Engineer: The target is a DUF306 domain-containing protein from Pseudomonadota, possibly just one domain of it. The site lies mostly on its beta strands, and the binder is a 79-residue miniprotein.

Target: MGTQMRAVLIALFMLGACAQAPNEPPSPTPAAIHLSGTKWVRVDDLNANPHGATMDFEANRASGYTGCNRWTSEVTQNGEQLQFAMTAVTEMACGAEVQMATERSFLAVIDAARYAHYDRDALVLLDAEQNVIARFDSTLAQ

Starting binder: DKTIKVEFNVPEELKEKLKGILEINIDDPELVDKQLDKLLKQIADVAKDYSDHTLFIRMYQEKKGDEPEYYADIRLKKR

Predicted starting complex, target first:
């Protein structure tokens, strides 16, 4: 029973146990989103009207309009994790630069997307760092 | 009546799979957009092993003499 160990090591117990206990309840676990059969239009690209990109979901696929061309991609989903895999796009020249810019922006979103969740009735896509990269409103009327 | 001339800028193994599905009925041009959606889905399914690529299909026509000729250009681009 040596008393060579000074009170310096006692601070370890005071710092670790009490200060780091997770005592705030987390936000409710979001329910898994159900995308199949839903249809969306991008709304956060302010210069894209009326050329906003669209995204229509099937069981394992999304497809629609890039703002310029038709597109489709396989979709994999695990909870809130969402990823687009093989993307195919038609390649026609659009008459307006805004349509081509809309397409470039949308395809960049498809490439970067790693998470999705609902914010009220909107669909939100996030990148790997969980930054919001796109927002969509439903095009389905009840 | 008309044939579509197709250029492939894809690996040969994918090119062989694509040849069997690249039929577009251009006799009804009002339906081309719907046929393109179906064609895109078929091509994406065949190319699924290239998941780190984007596949592009350009379709266009050129007038040669009095008749249009129809072309398709298919290429892969790594993301």
């Amino acid at each position: 029973m040596g008393t060579q160990m000074r009170a310096v090591l006692i601070a370890l117990f005071m710092l670790g146990a009490c200060a780091q206990a997770p005592n705030e309840p987390p936000s409710p676990t979001p329910a898994a989103i159900h995308l199949s059969g839903t249809k969306w239009v991008r709304v956060d690209d302010l210069n894209a009207n009326p050329h906003g990109a669209t995204m229509d979901f099937e069981a394992n696929r999304a497809s629609g309009y890039t703002g310029c061309n038709r597109w489709t991609s396989e979709v994999t989903q695990n909870g809130e994790q969402l990823q687009f895999a093989m993307t195919a796009v038609t390649e026609m020249a659009c008459g307006a630069e805004v349509q081509m810019a809309t397409e470039r922006s949308f395809l960049a979103v498809i490439d970067a997307a790693r998470y999705a969740h609902y914010d009220r009735d909107a669909l939100v896509l996030l990148d790997a760092e969980q930054n919001v990269i796109a927002r969509f409103d439903s095009t389905l009327a009840q | 009546d008309k044939t579509i001339k197709v250029e492939f800028n894809v690996p040969e193994e994918l090119k062989e799979k694509l040849k069997g599905i690249l039929e577009i009925n251009i006799d009804d041009p009002e339906l081309v957009d719907k046929q393109l959606d179906k064609l895109l889905k078929q091509i994406a399914d065949v190319a699924k092993d290239y998941s780190d690529h984007t596949l592009f299909i350009r379709m266009y026509q050129e007038k040669k003499g009095d008749e249009p000729e129809y072309y398709a250009d298919i290429r892969l681009k790594k993301r």

How do they meet?

Analyst: The binder's second strand pairs with the target strand spanning T87 to E91, while its second helix lies across the sheet. Structures and binding changes alike are computed by a prediction model, and none is measured.

Engineer: The best design so far is always the baseline. What does the replacement I57L do?

Analyst: Computed binding goes up, so L57 is kept. Both residues make backbone hydrogen bonds to target V89 and E91, and binder T54 loses its contact with target T87. These contacts don't explain the gain.

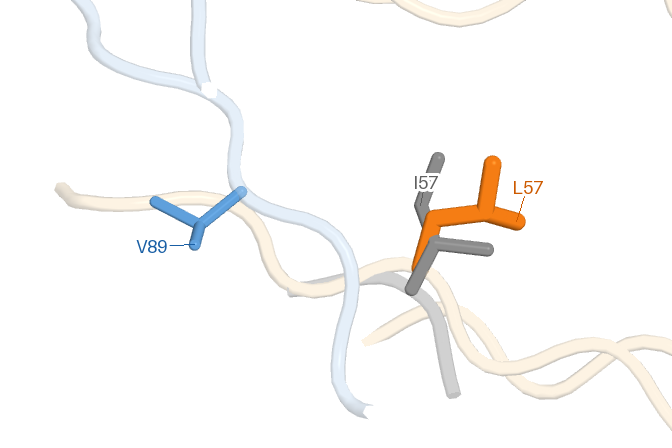
I57L beside target V89, with the old side chain gray, the new one orange and the target blue. The close-ups each come from a single predicted structure, whose polar contacts are dashed; the text goes by what most predictions agree on, which may be fewer bonds.

Engineer: And R58G/R79S?

Analyst: The pair is predicted to weaken binding greatly, and the binder cannot be placed reliably. Binder R58 only grazes target E91, whereas R79 bonds to the backbone of target A85 and forms a salt bridge with target D111. Losing those links could matter, as could putting flexible glycine in a strand.

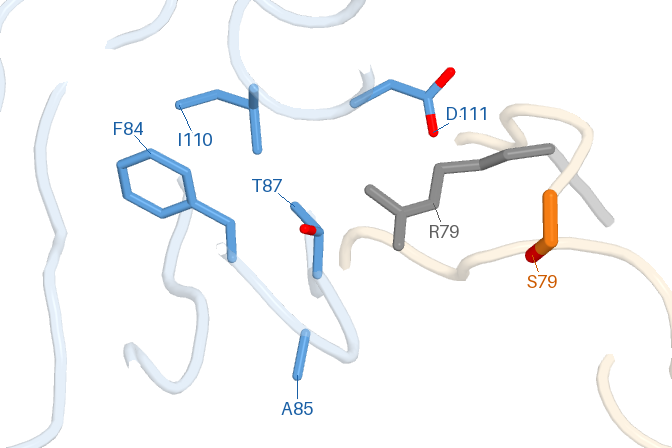
R79S laid onto the baseline pose, near target A85 and D111.

Engineer: What about A47V/R79N?

Analyst: Computed binding drops sharply. Binder A47 rests against target M86, which valine hardly reaches. N79 hydrogen-bonds to target D111 but gives up the salt bridge and the bond to target A85. Either replacement could be responsible.

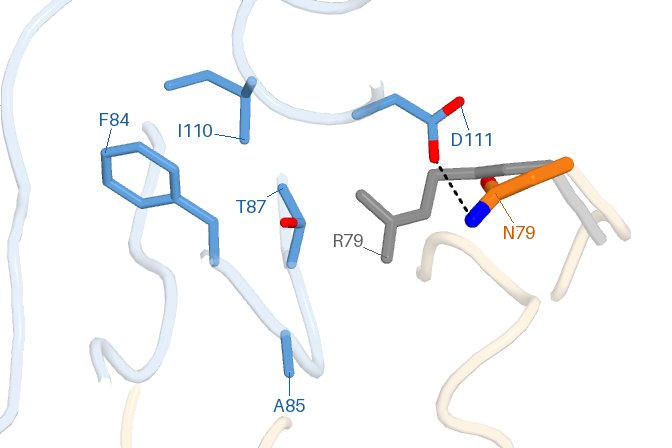
R79N with target A85, T87 and D111.

Engineer: How does K41A fare?

Analyst: It is predicted to destabilize the complex. Alanine still touches target R61 but loses lysine's salt bridge to target E58 and its contact with target T72, suggesting that a long, positive side chain is useful here.

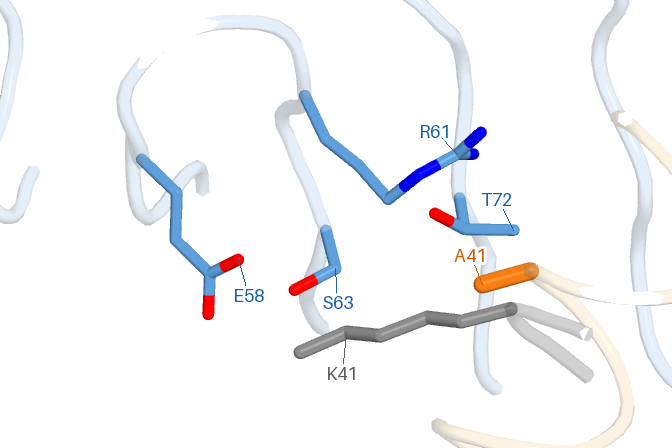
K41A with target E58, R61, S63 and T72.

Engineer: And L55I/F56V?

Analyst: This design is predicted to strengthen binding and becomes the baseline, with L57 retained. I55 keeps the backbone bonds to target T87 and V89 and the contact with A88, though not M86. V56, like phenylalanine, lies against target V89 and E91. Both new residues are beta-branched and may steady the pairing strand, but neither can be credited alone.

Nearby, binder T54 now touches target M86 and bonds to its backbone, while binder A47 leaves it. Binder R79 loses its salt bridge to target D111.

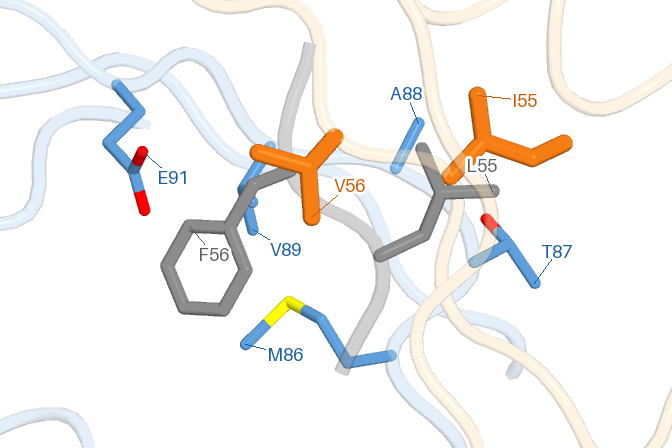
L55I/F56V with target M86, T87, A88, V89 and E91.

Engineer: What does V46A do?

Analyst: Computed binding falls steeply, although neither residue contacts the target steadily. Binder T54 loses its hold on target M86 and A88. The smaller side chain may loosen the binder's own packing, an indirect effect.

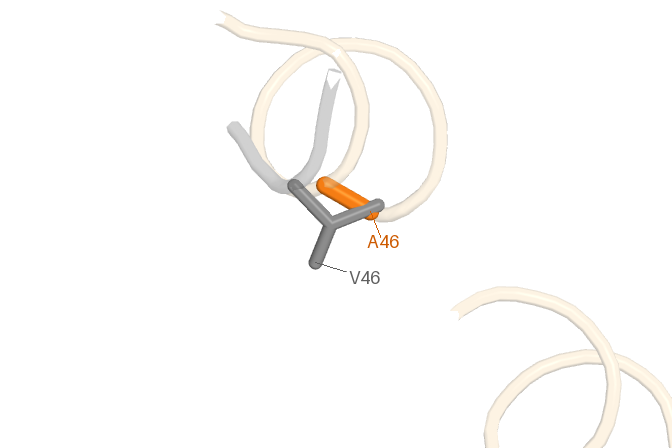
V46A, with the old binder laid onto the new pose and no target residue close enough to draw.

Engineer: What about K41A on this baseline?

Analyst: Here it is predicted to weaken binding greatly. Again the contact with target R61 survives and the salt bridge to target E58 goes. A new bridge between binder K48 and target E74 apparently doesn't compensate.

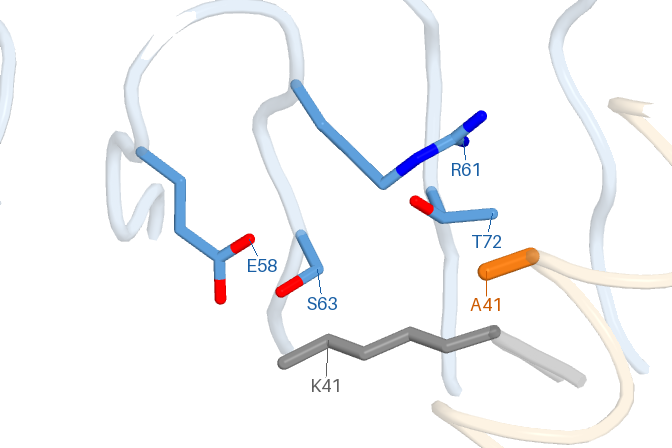
K41A beside target E58, R61, S63 and T72.

Engineer: And L57H?

Analyst: It is predicted to destabilize the complex severely, leaving no dependable pose. L57 bonds to target V89 and E91 through its backbone, which histidine could also do in principle. Perhaps the polar ring disrupts the packing that positions the strand.

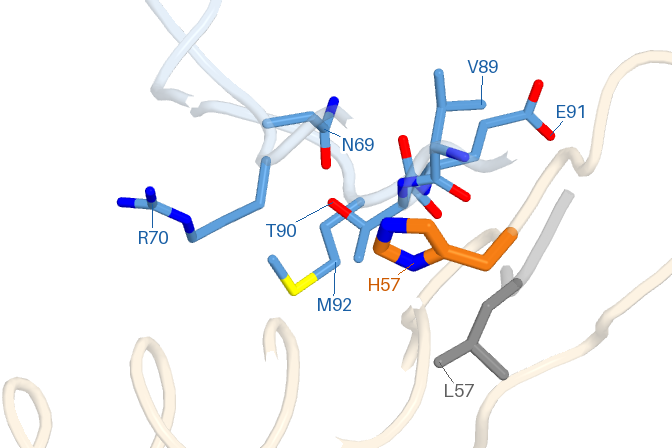
L57H laid onto the baseline pose, near target V89, T90 and E91.

Engineer: How about R79T?

Analyst: Computed binding goes far down. In this baseline, R79 leans on target A85 and bonds to the backbone of target M86. Threonine touches target D111 instead and is probably too short to make that bond.

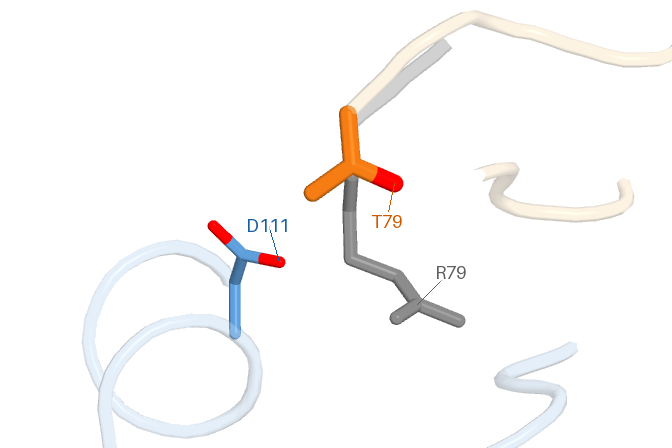
R79T near target D111, with the old binder laid onto the new pose.

Engineer: What happens with M59P/D73T?

Analyst: The design is predicted to weaken binding substantially. Proline keeps methionine's contact with target M92 but loses the backbone bond to target E91. Binder position 73 has no lasting target contact either way. Proline lacks an amide hydrogen and suits strands poorly, making it the likelier cause, though the pair doesn't isolate it.

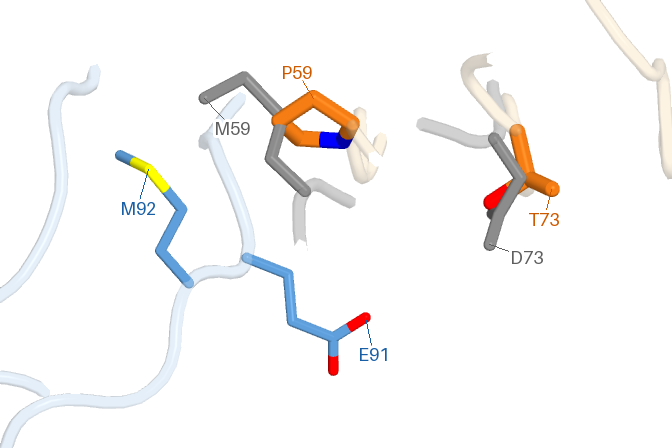
M59P/D73T with target E91 and M92.

Engineer: And D45L?

Analyst: There is a large fall in computed binding. Aspartate forms a salt bridge with target R61, whereas leucine merely brushes target R61 and E74. A hydrophobic side chain seems to offer little to this charged patch.

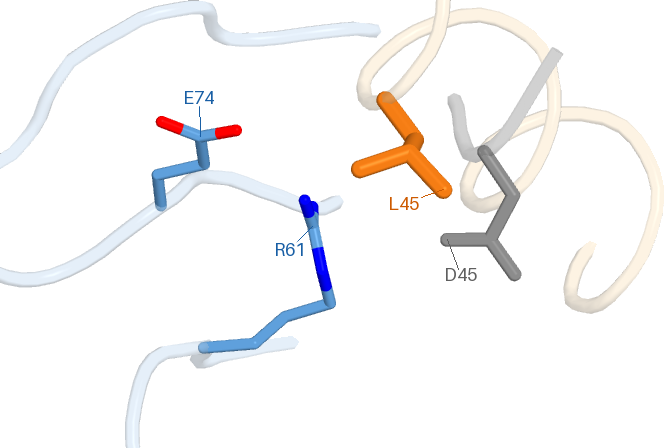
D45L with target R61 and E74.

Engineer: What does R79M do?

Analyst: It is predicted to destabilize the complex markedly. Methionine skims target D111 and loses the links to target A85 and M86. Length alone appears insufficient without arginine's charged, hydrogen-donating tip.

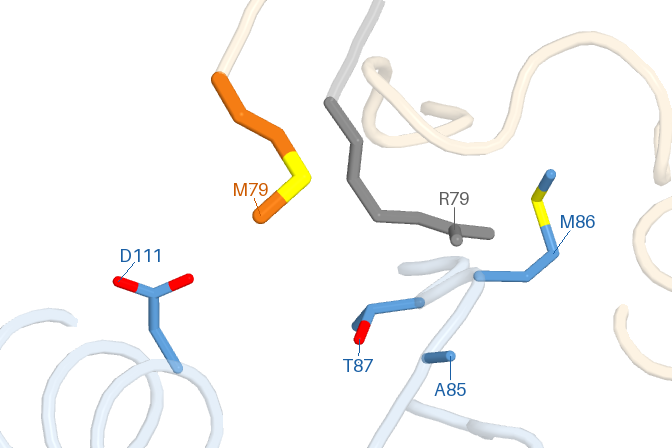
R79M with target A85, M86, T87 and D111.

Engineer: How does D37N/K41H fare?

Analyst: Computed binding goes down sharply. N37 loses the salt bridge to target R70, and H41 the one to target E58. Histidine adds hydrogen bonds to target S63 and T72, but these seem a poor exchange for the charge pairs. Each replacement's share is unknown.

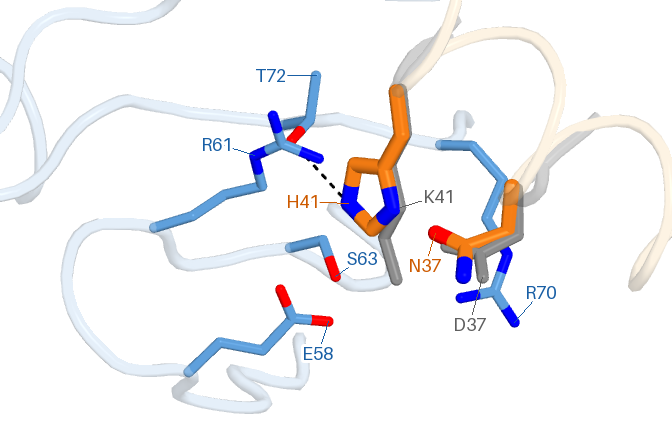
D37N/K41H with target E58, R61, S63, R70 and T72.

Engineer: And K41E?

Analyst: It is predicted to weaken binding by a wide margin. Glutamate lies against target R61 and T72 but puts negative charge beside target E58, probably turning attraction into repulsion. Together with the alanine designs, this points to lysine's charge.

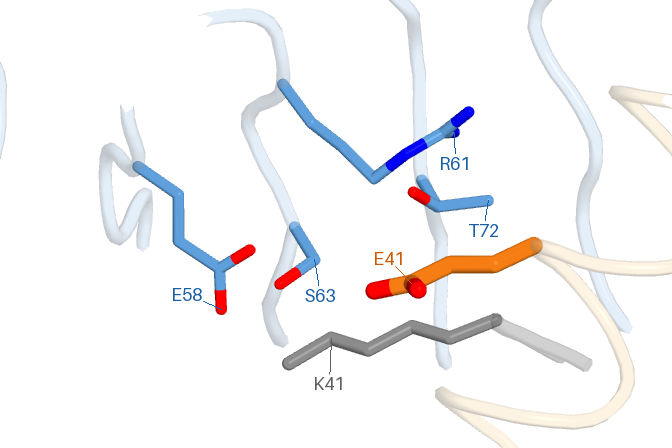
K41E with target E58, R61, S63 and T72.

Engineer: What about R79E?

Analyst: Computed binding plunges, and no trustworthy pose emerges. Glutamate cannot donate a side-chain hydrogen bond to the backbone of target M86 as arginine can, and target D111 might repel it, but that remains conjecture.

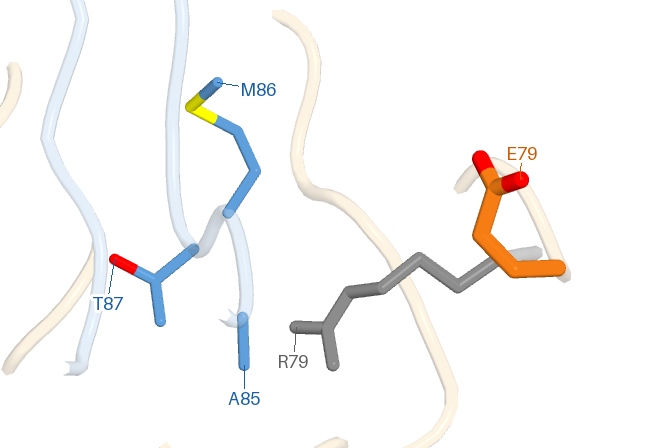
R79E laid onto the baseline pose, near target A85, M86 and T87.

Engineer: And N9D/P68I?

Analyst: The pair is predicted to destabilize the complex strongly. Neither position touches the target consistently, before or after, so direct contacts offer no explanation. Binder T54 loses its links to target M86, but that recurs with many unrelated replacements and may just reflect a shifted pose.

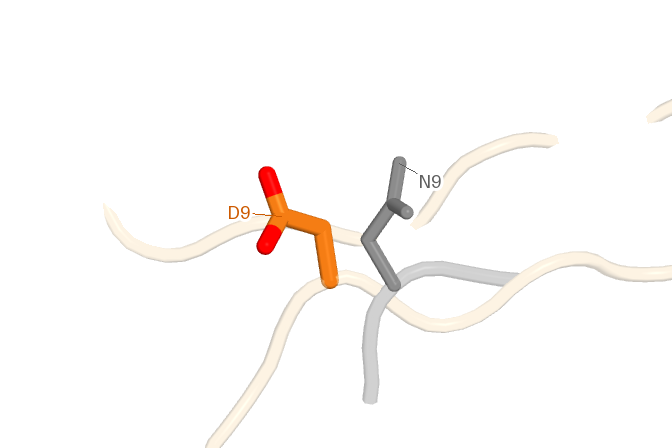
N9D, with no target residue close enough to draw.

Engineer: Which design is best overall?

Analyst: The one carrying L55I/F56V/I57L. Its computed binding is far above the start's, and its interface is predicted with confidence.

Final binder: DKTIKVEFNVPEELKEKLKGILEINIDDPELVDKQLDKLLKQIADVAKDYSDHTIVLRMYQEKKGDEPEYYADIRLKKR

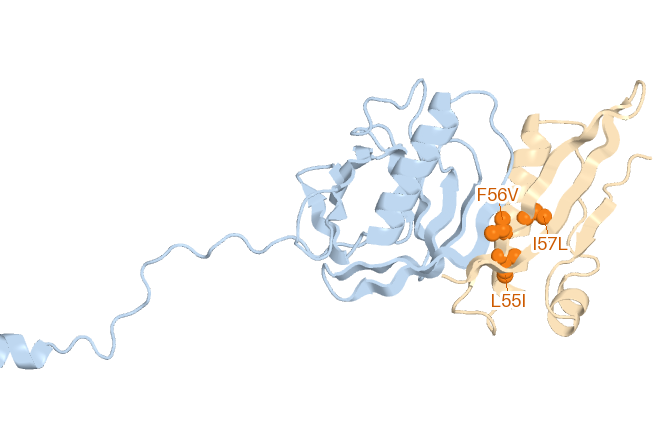
The final complex, with the target pale blue, the binder pale orange and the L55I/F56V/I57L side chains as orange spheres.

Engineer: So what does this target want from a binder?

Analyst: The predictions favor a strand whose backbone, at binder positions 55, 57 and 59, pairs with target T87, V89 and E91. They prefer I55 and V56 taken together, and leucine over isoleucine or histidine at 57, with binder T54 against target M86.

On the helix, hydrophobic L40 sits among target W71, A88 and V89, though no replacement tests it. Around it, the predictions favor complementary charges: binder D37 with target R70, binder K41 with target E58, and binder D45 with target R61. At binder position 79, they favor arginine reaching the target backbone.

They disfavor removing or reversing those charges, and probably glycine or proline in the pairing strand. Even away from the interface, as at binder V46, shrinking a side chain can carry a large predicted cost.